# Redesigning a nanobody against a ThuA-like domain

A tryptophan sits between a proline and a histidine in a loop near the start of the target, a ThuA-like domain-containing protein. It belongs to a site made mostly of loops, where a nanobody (VHH) is modelled as the binder.

Target sequence: MRALILSGAGRYADPWHPFAETSERLAGILRGQGLEVETSEDVDARLAALTEDDPDLLVLNVGDPAHTGEPDPEAEARGREGLLAYLGRGHPLLASHVTSTSLRGIPEWEAILGGVWVRGTTFHPDRGPATILVHPDRDPLVAGLGDFTVVDERYTDLRVDPAVVALASHEHEGREHPLIWARRYGDAKVFYDALGHDAASYDAPTHRRILERAVRWLVS

Starting nanobody: ELQLVESGGGLVQAGGSLTVSCAASGRTISGYDLGWSRQAPGKERELVAVIKKDGSTKYADTVKGRFTISRDNAKNTLYLQMNSLKPEDTAMYYCAAGDERRNEPIYWGQGTQVTVSG

Computed backbone of the complex, before any changes:
């Protein structure tokens, strides 16, 4: 089985996220599950190529093009066509961390992901030690896993589809905030993991285990 | 709305020095990470230097030891001191401001031209 990781670079880069390093950590997890992994920084071209290219798993780990000030509506339209064709064939998607902000030029993106970063509303506390609440009774994907600590950012006040069942979350000012979930967009399996600011996020054994299980589910 | 205006660009001989400035208005810069990027003709815009709101800095390898980024929150101004300039430093220099905690789109200035003659 073959995975394709699209890794933030060029107009999908930003000054805060070391996409090459986090993409390599994700690649290691995928290889540990027996997948052959290709990582590409040619995000627009490879999204557009999805009209004909069928990886067994697509991984998106990309920044928001708004950060670079270099809009490309034609590339975005071709990328949308490719992504919708790929998902329309029932192929699975893993989206990582900041990618919840990144594909705003695709009107379907919020519906695909099951949530979105909302400018003016969504934020995170400063990066640091964070307690992640795992919900093992809500879904078999996290059965037997417990709460853990990770050095990361905790996305807060994401707009999340009411049908989403959080596999993991954090508490902020008395409220639960979803961070990790699994869902479907049509026949396509979709998994979002809001953790992953930098490589330290993947030092947490439970975070890696959640991703290992997610990968097996996505390609099953 | 945050607005950014660069100034201080010009023509300078190789080996010389130049300071470019970025004046901010509409909001205080104290809550923002700030940076300089540059774009040479026919090339992509590249990040040159960042100074975070906590004062920590990061530089592109091509400018380390030659360029210094600084901020003056009281004057709402960002600076880039450029020393030991080379012809390959010739570019339009843009200042930028971003709010990582809110992941807002980066605010960009209109740029100031720096030309280094050999």
């Amino acid at each position: 089985m073959r995975a394709l990781i699209l890794s933030g670079a060029g107009r999908y880069a930003d000054p805060w996220h070391p996409f090459a390093e986090t993409s390599e950590r994700l690649a290691g997890i995928l290889r540990g599950q027996g997948l052959e992994v290709e990582t590409s920084e040619d995000v627009d071209a490879r999204l557009a190529a999805l009209t004909e290219d069928d990886p067994d798993l697509l991984v998106l780990n990309v920044g928001d093009p708004a950060h670079t000030g270099e809009p490309d509506p034609e590339a975005e339209a071709r990328g949308r066509e490719g992504l919708l064709a790929y998902l329309g064939r029932g192929h699975p998607l893993l989206a990582s961390h900041v990618t919840s902000t990144s594909l705003r030029g695709i009107p379907e993106w919020e519906a695909i992901l099951g949530g979105v970063w909302v400018r003016g509303t969504t934020f995170h506390p400063d990066r640091g030690p964070a307690t992640i609440l795992v919900h093992p009774d809500r879904d078999p994907l996290v059965a037997g896993l417990g709460d853990f600590t990770v050095v990361d950012e905790r996305y807060t006040d994401l707009r999340v589809d009411p049908a989403v069942v959080a596999l993991a979350s954090h508490e902020h000012e008395g409220r639960e905030h979803p961070l990790i979930w699994a869902r479907r967009y049509g026949d396509a399996k979709v998994f979002y993991d809001a953790l992953g600011h930098d490589a330290a996020s993947y030092d947490a054994p439970t975070h890696r285990r959640i991703l290992e299980r997610a990968v097996r589910w996505l390609v099953s | 709305e945050l607005q950014l205006v660069e100034s201080g660009g010009g023509l300078v001989q190789a080996g010389g020095s130049l300071t470019v400035s970025c004046a901010a208005s509409g909001r205080t810069i104290s809550g923002y990470d700030l940076g300089w990027s540059r774009q040479a003709p026919g090339k992509e815009r590249e990040l040159v230097a960042v100074i975070k709101k906590d004062g920590s800095t990061k530089y592109a390898d091509t400018v380390k030891g030659r360029f210094t980024i600084s901020r003056d929150n009281a004057k709402n101004t960002l600076y880039l001191q450029m020393n030991s300039l080379k012809p390959e430093d010739t570019a339009m220099y843009y200042c930028a401001a971003g709010d990582e905690r809110r992941n807002e789109p980066i605010y960009w200035g209109q740029g100031t031209q720096v030309t280094v003659s050999g």

Nothing here is measured: the structures and the effects on binding are computed, and are best read as plausible guesses. Residues are numbered sequentially along each chain, not by an antibody scheme. Each mutant is made from and compared with the reference, the best design so far, which is initially the starting nanobody.

## Mutant 1: G31S and N103H

Binder Gly31, in CDR1, has no lasting contact with the target. Asn103, in CDR3, hydrogen-bonds to target His67 and Thr101 and rests against Trp117.

The pair is predicted to impair binding, and the reference stays. The mutant cannot be placed reliably, so there are no new contacts to explain the loss.

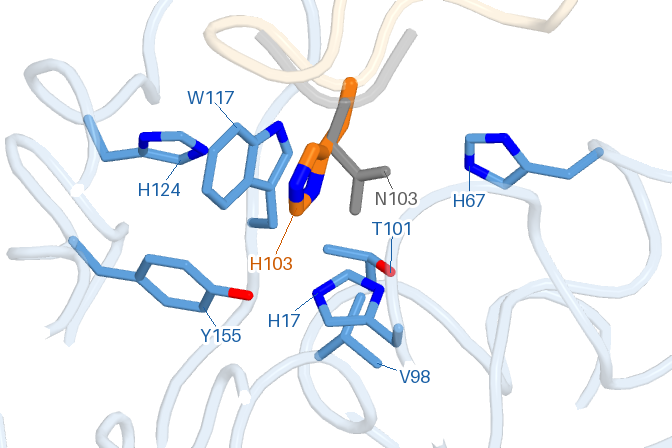
N103H, with the old side chain in gray, the new one in orange and target residues including His67, Thr101 and Trp117 in blue. Dashes in these pictures mark polar contacts in a single prediction; some don't hold up in repeat predictions, and the text doesn't count them.

## Mutant 2: D33M and E100H

Asp33 of CDR1 hydrogen-bonds to the target's loop tryptophan, Trp16. Glu100 of CDR3 lies against target Trp16 and His124, bonds to His124 through its backbone, and sits near the like-charged Glu153.

This is a much poorer predicted binder, with no dependable position. Methionine cannot replace aspartate's hydrogen bond, which may contribute.

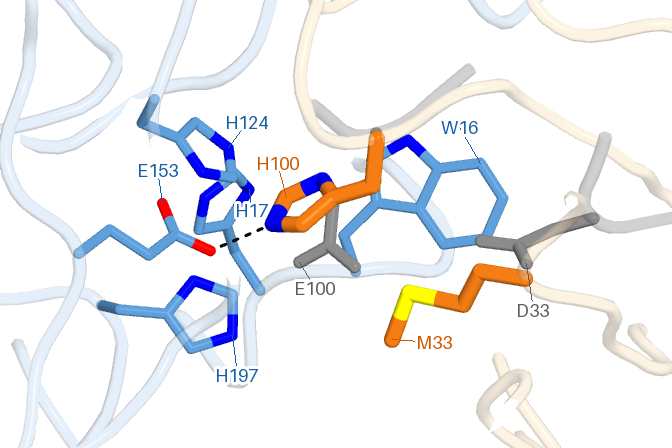
E100H and D33M beside target Trp16, His124 and Glu153.

## Mutant 3: R101F and E104S

Binder Arg101 pairs backbone to backbone with target His124 and forms a salt bridge with Asp126. The backbone of binder Glu104 hydrogen-bonds to target His67.

These changes are predicted to be very harmful, and the docking becomes uncertain. Phenylalanine lacks arginine's polar groups, a possible cause that cannot be separated from E104S.

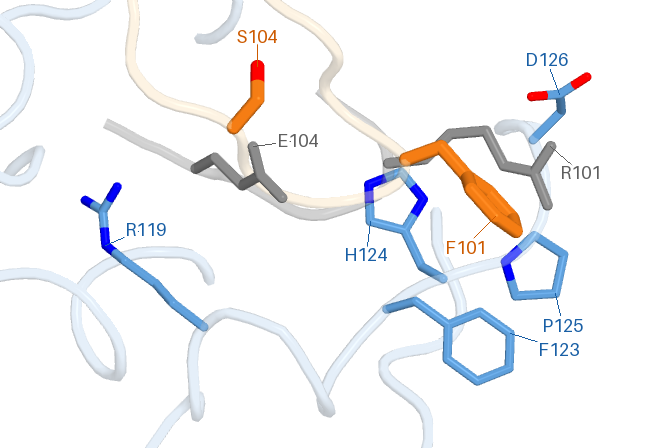
R101F and E104S with target Arg119, His124 and Asp126.

## Mutant 4: G98V, D99F, E100M and R102I

Binder Gly98 and Asp99 only graze target Trp16, while binder Glu100 meets both Trp16 and His124. Arg102, also in CDR3, leans on target Phe123 and makes a backbone hydrogen bond to Trp117.

Predicted binding is severely impaired, and no clear complex emerges. So much added hydrophobic bulk may reshape the loop.

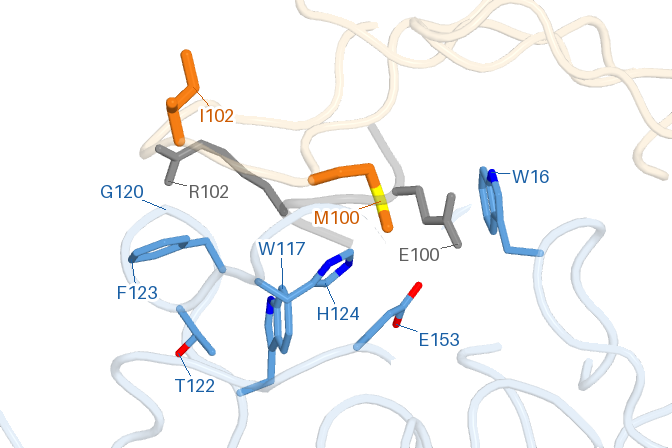
E100M and R102I among target Trp16, Trp117, Phe123 and His124.

## Mutant 5: E100I and N103P

Isoleucine replaces the binder glutamate beside target Trp16 and His124, and proline replaces the asparagine bonded to target His67 and Thr101.

The result is a far poorer predicted binder whose placement is unresolved. Both new residues restrict the backbone, perhaps in ways CDR3 cannot accommodate.

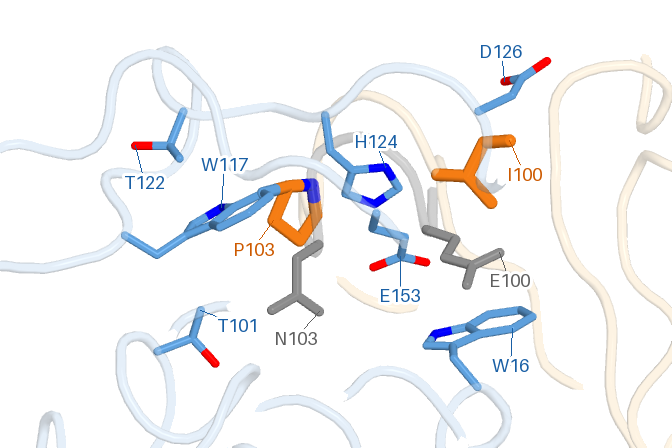
N103P and E100I near target Trp16, Thr101, Trp117 and His124.

## Mutant 6: E100Q and N103R

Binder Glu100, close to target Glu153, loses its charge. Binder Asn103, against target Trp117, gives way to a long, positive side chain.

The combination is predicted to be harmful and yields no trustworthy arrangement. Any relief of repulsion at position 100 appears insufficient alongside Arg103.

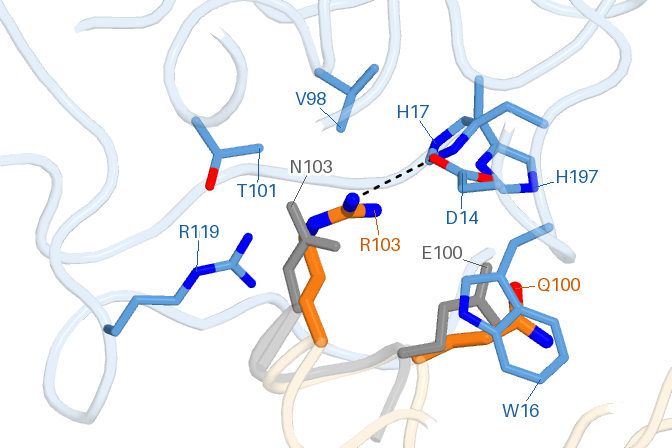
N103R and E100Q with target Trp16, Thr101 and Arg119.

## Mutant 7: N103T and I106L

Both changes are conservative. Binder Asn103 bonds to target His67 and Thr101, and binder Ile106 nestles against target Pro15, Trp16 and His67.

Together they are predicted to impair binding. The geometry is too uncertain to read, though altered side-chain branching could spoil the fit.

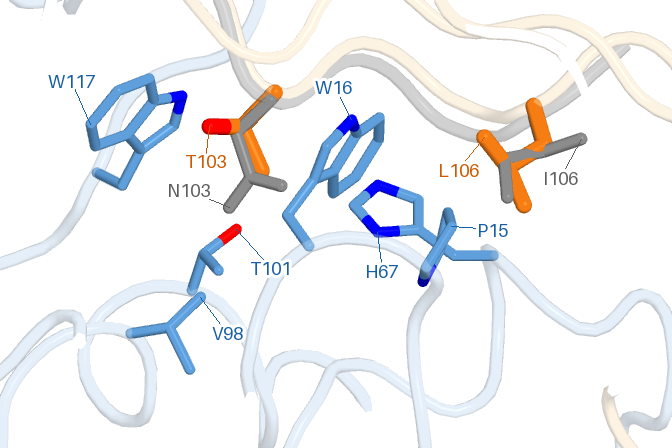
N103T and I106L beside target Pro15, Trp16, His67 and Thr101.

## Mutant 8: E100D and R101K

Binder Glu100 and Arg101 both touch target His124, and the arginine also reaches Asp126. Each keeps its charge but becomes shorter.

This mutant is a poorer predicted binder and has no settled position. Reach and hydrogen-bond geometry seem to matter beyond charge.

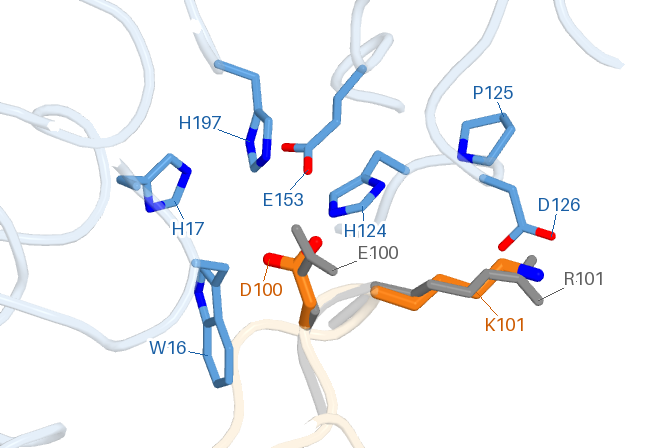
R101K and E100D near target His124, Asp126 and Glu153.

## Mutant 9: D33P and R101F

The changes remove the binder aspartate bonded to target Trp16 and the binder arginine paired with target Asp126.

They are predicted to impair binding sharply, leaving no credible complex. Losing both polar side chains is a plausible cause. The starting nanobody remains the reference.

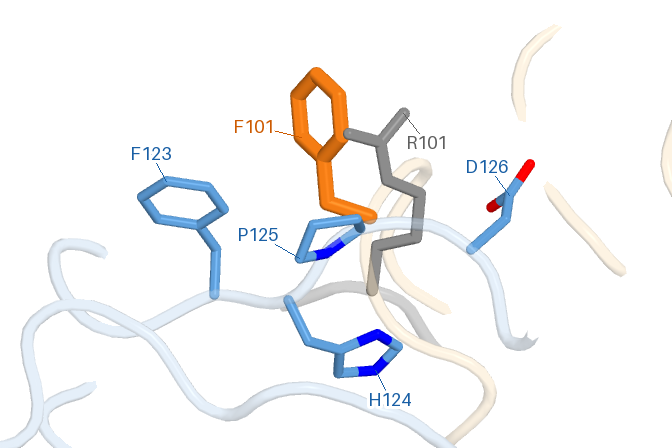
R101F against target Phe123, His124, Pro125 and Asp126.

## Mutant 10: K58W and N103Y

Lys58 of CDR2 has no regular partner on the target, while binder Asn103 contacts target His67, Thr101 and Trp117. Both become aromatic.

The pair is predicted to improve binding, and this mutant becomes the reference.

The nanobody shifts, and its Trp58 lies over target Asp14 and Pro15. Its Tyr103 hydrogen-bonds to target Asp14 and settles among Trp16, His17, His67, Val98, Thr101, Trp117 and Arg119, bonding to the last through its backbone. Binder Lys52 gains a bond to the backbone of target Pro15, while binder Ile106 leaves that proline.

Tyrosine probably suits this pocket because its ring meets aromatic walls while its hydroxyl can find polar partners. Trp58 adds contact too, so neither change earns sole credit.

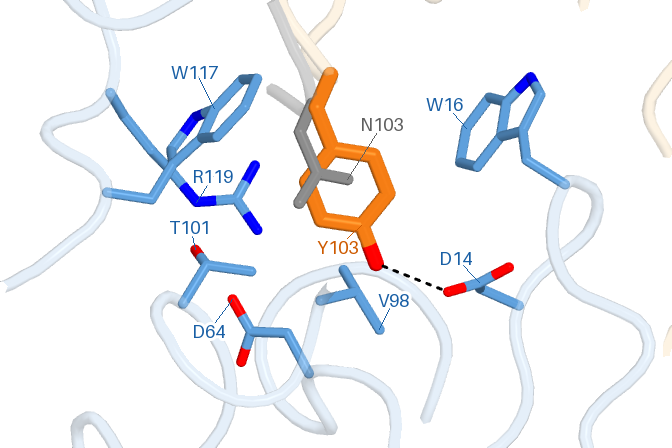
N103Y among target Asp14, Trp16, Val98, Thr101, Trp117 and Arg119.

## Mutant 11: E100S and R102Y

Binder Glu100 still bonds through its backbone to target His124, near Glu153. Binder Arg102 touches target Phe123 and now hydrogen-bonds to the Thr121 backbone.

These changes are predicted to be harmful and are not kept. Ser100 retains the backbone bond and touches target Trp16, while Tyr102 keeps Phe123 but loses Thr121. The nanobody shifts, and its Asp33 hydrogen bond to target Trp16 and Val50 contact with Pro15 disappear, which may explain the decline.

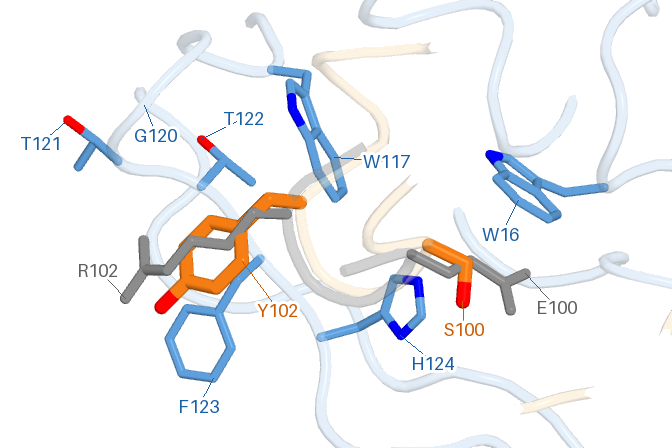
R102Y and E100S with target Trp16, Thr121, Phe123 and His124.

## Mutant 12: V50M, R102I, Y103Q and E104N

Val50 of CDR2 touches target Pro15. In CDR3, Arg102 contacts target Thr121 and Phe123, Tyr103 fills the pocket, and Glu104 meets target Arg119 and the Gly120 backbone.

The set is predicted to be very harmful, with no reliable docking. Removing the pocket's ring is a likely contributor, though it is not tested alone.

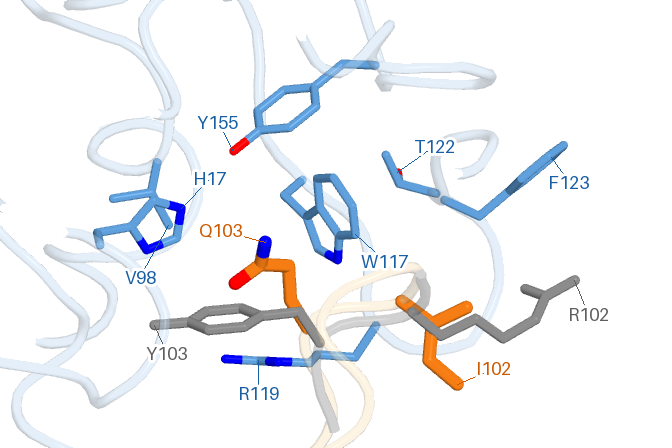
Y103Q and R102I near target His17, Trp117, Phe123 and Tyr155.

## Mutant 13: R102Y and P105L

Binder Arg102 rests on target Phe123 and bonds to Thr121. Binder Pro105 has no persistent contact in this reference.

The mutant is a much better predicted binder and takes over as the reference.

Tyr102 lies against target Phe123, and Leu105 still has no stable partner. New salt bridges join binder Lys53 to target Asp126 and binder Glu104 to target Arg119. Meanwhile binder Arg101 releases Asp126, and binder Lys52 loses its bond to Pro15. Tyr103 now hydrogen-bonds to target His17, His97, Glu153 and Tyr155.

The changed residues' own contacts do not explain the gain. Since R102Y also appears in the poorer mutant 11, one inference is that removing the proline lets CDR3 settle differently.

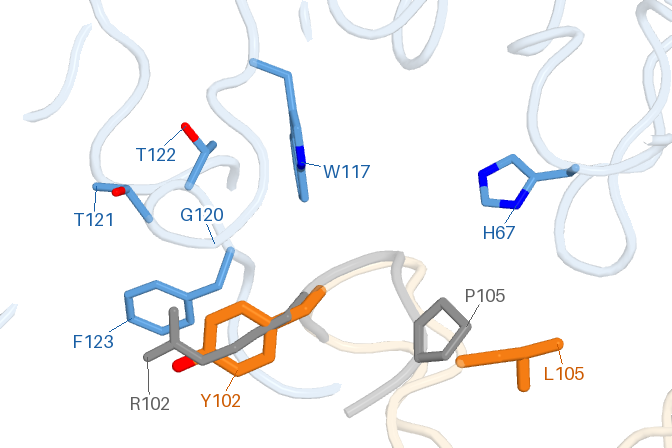
R102Y and P105L with target His67, Trp117, Thr121 and Phe123.

## Mutant 14: W58D, E100Y, Y102R and Y103N

Binder Trp58 covers target Asp14 and Pro15 and bonds to the Asp14 backbone. In CDR3, Glu100 contacts target Trp16 and His124, Tyr102 touches target Phe123, and Tyr103 occupies the pocket.

Binding is predicted to be greatly impaired, and the placement becomes doubtful. Lost aromatic packing probably contributes, and Asp58 may also repel target Asp14.

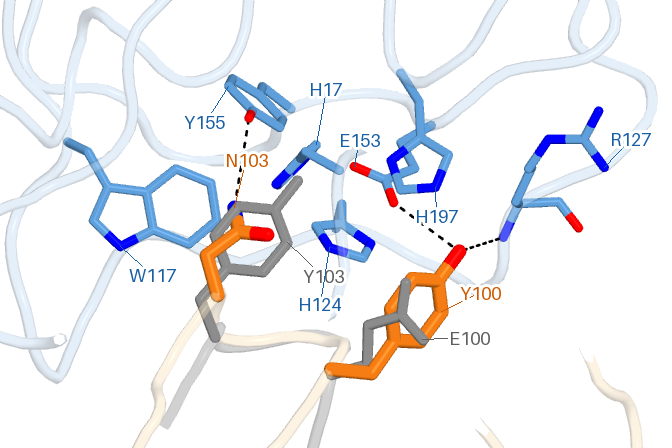
Y103N and E100Y among target His17, Trp117, His124, Glu153 and Tyr155.

## Mutant 15: K52R and K53R

In CDR2, Lys52 brushes target Pro15 and Trp16, and Lys53 pairs with target Asp126.

The double change is predicted to impair binding, so the reference holds. Arg52 adds a hydrogen bond to the Pro15 backbone and Arg53 keeps the salt bridge, which leaves the loss unexplained.

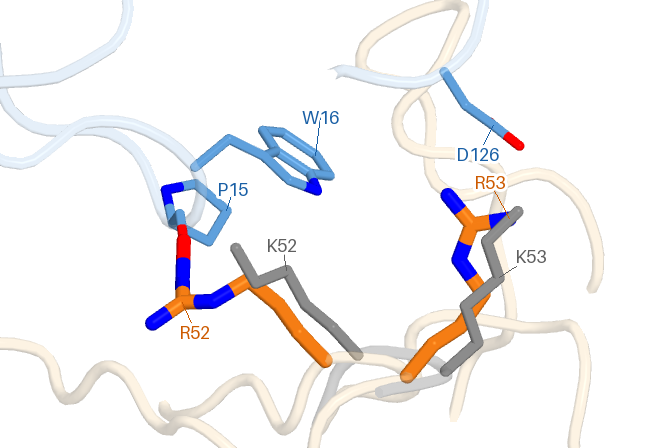
K52R and K53R beside target Pro15, Trp16 and Asp126.

## Mutant 16: D33E, K53R, E100M and Y102K

Binder Asp33 bonds to target Trp16, and binder Lys53 to target Asp126. In CDR3, Glu100 meets target Trp16 and His124, and Tyr102 meets target Phe123.

This is a far poorer predicted binder and is set aside. Each replacement keeps those contacts, but binder Tyr103 loses its backbone bond to target Arg119, and binder Glu104 loses its salt bridge to the same residue. The harm may therefore be indirect.

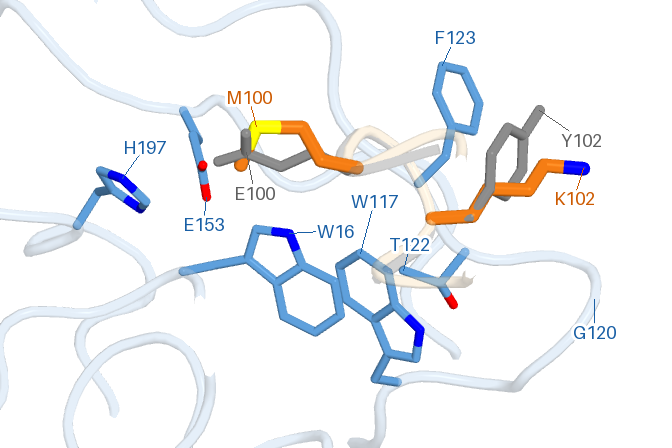
E100M and Y102K near target Trp16, Phe123 and Glu153.

## Mutant 17: K52R, K53R, S56G and E100S

In CDR2, Lys52 skims target Pro15 and Trp16, Lys53 pairs with target Asp126, and Ser56 has no consistent contact. Binder Glu100 touches target Trp16 and His124, close to Glu153.

The combination is predicted to be helpful and becomes the reference.

Arg52 bonds to the Pro15 backbone and lies against Trp16, Arg53 keeps the salt bridge, and Gly56 remains unengaged. Ser100 preserves the Trp16 and His124 contacts without a negative charge, and binder Tyr103 now presses against target Glu153.

The arginines alone are unfavorable in mutant 15, so S56G, E100S or both make the difference. Reduced repulsion is plausible, but mutant 11 suggests that any benefit from serine depends on its surroundings.

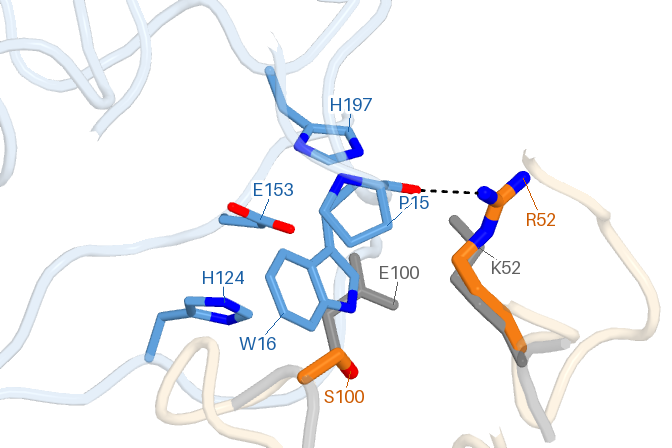
E100S and K52R with target Pro15, Trp16, His124 and Glu153.

## Mutant 18: W58Y and R101H

Binder Trp58 covers target Asp14 and Pro15, with a bond to the Asp14 backbone. Binder Arg101 lies along target His124, their backbones paired.

The changes are predicted to be harmless but no real help, and the reference stays. Tyr58 keeps the packing without the hydrogen bond. His101 preserves the backbone pairing, touches target Pro125 and bonds to Asp126, while binder Tyr103 loses its packing against target Glu153. Gains and losses may cancel.

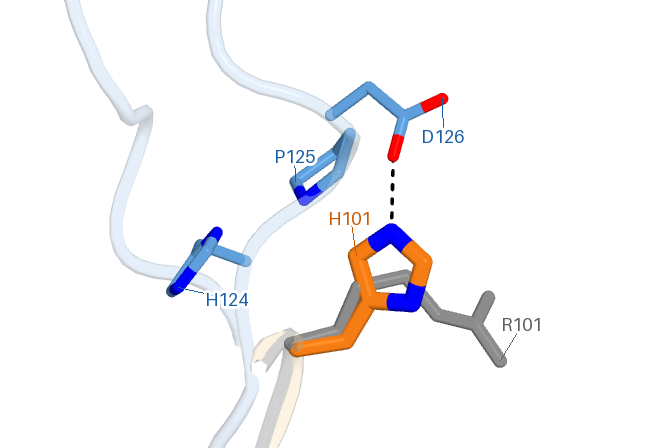
R101H beside target His124, Pro125 and Asp126.

## The final design

Mutant 17 is the best overall, a far better predicted binder than the start, with a confidently modelled interface. It carries K52R, K53R, S56G, K58W, E100S, R102Y, N103Y and P105L.

Final nanobody: ELQLVESGGGLVQAGGSLTVSCAASGRTISGYDLGWSRQAPGKERELVAVIRRDGGTWYADTVKGRFTISRDNAKNTLYLQMNSLKPEDTAMYYCAAGDSRYYELIYWGQGTQVTVSG

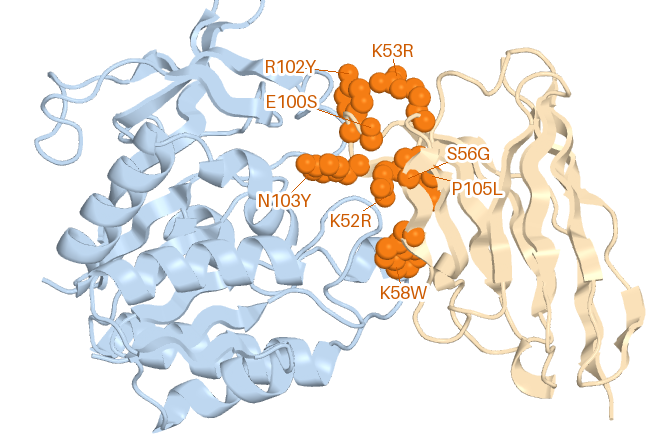
The whole final complex, with the target in pale blue, the binder in pale orange and side chains that differ from the start as orange spheres.

## What this target wants

The predictions favor a tyrosine at binder position 103, its ring among target Trp16, His17, Trp117 and His124, with hydrogen bonds to His17, Glu153 and Tyr155. They also favor an aromatic residue at 58, tryptophan or perhaps tyrosine, over target Asp14 and Pro15. Binder Asp33, Leu47, Val50 and Arg52 complete the hold on target Pro15 and Trp16.

In the favored CDR3, the backbone at 100 and 101 bonds to target His124, with a small serine at 100 and arginine or histidine at 101. Tyrosine at 102 meets target Phe123, accompanied by leucine at 105. A positive residue at 53 and a glutamate at 104 complement target Asp126 and Arg119, respectively.

The predictions disfavor combinations that replace binder Tyr103 or Asp33, put bulky hydrophobic or aromatic residues at 100, or place phenylalanine at 101. Even swaps that preserve charge can cost predicted binding. Every mutant carries several changes, so these preferences are best applied together.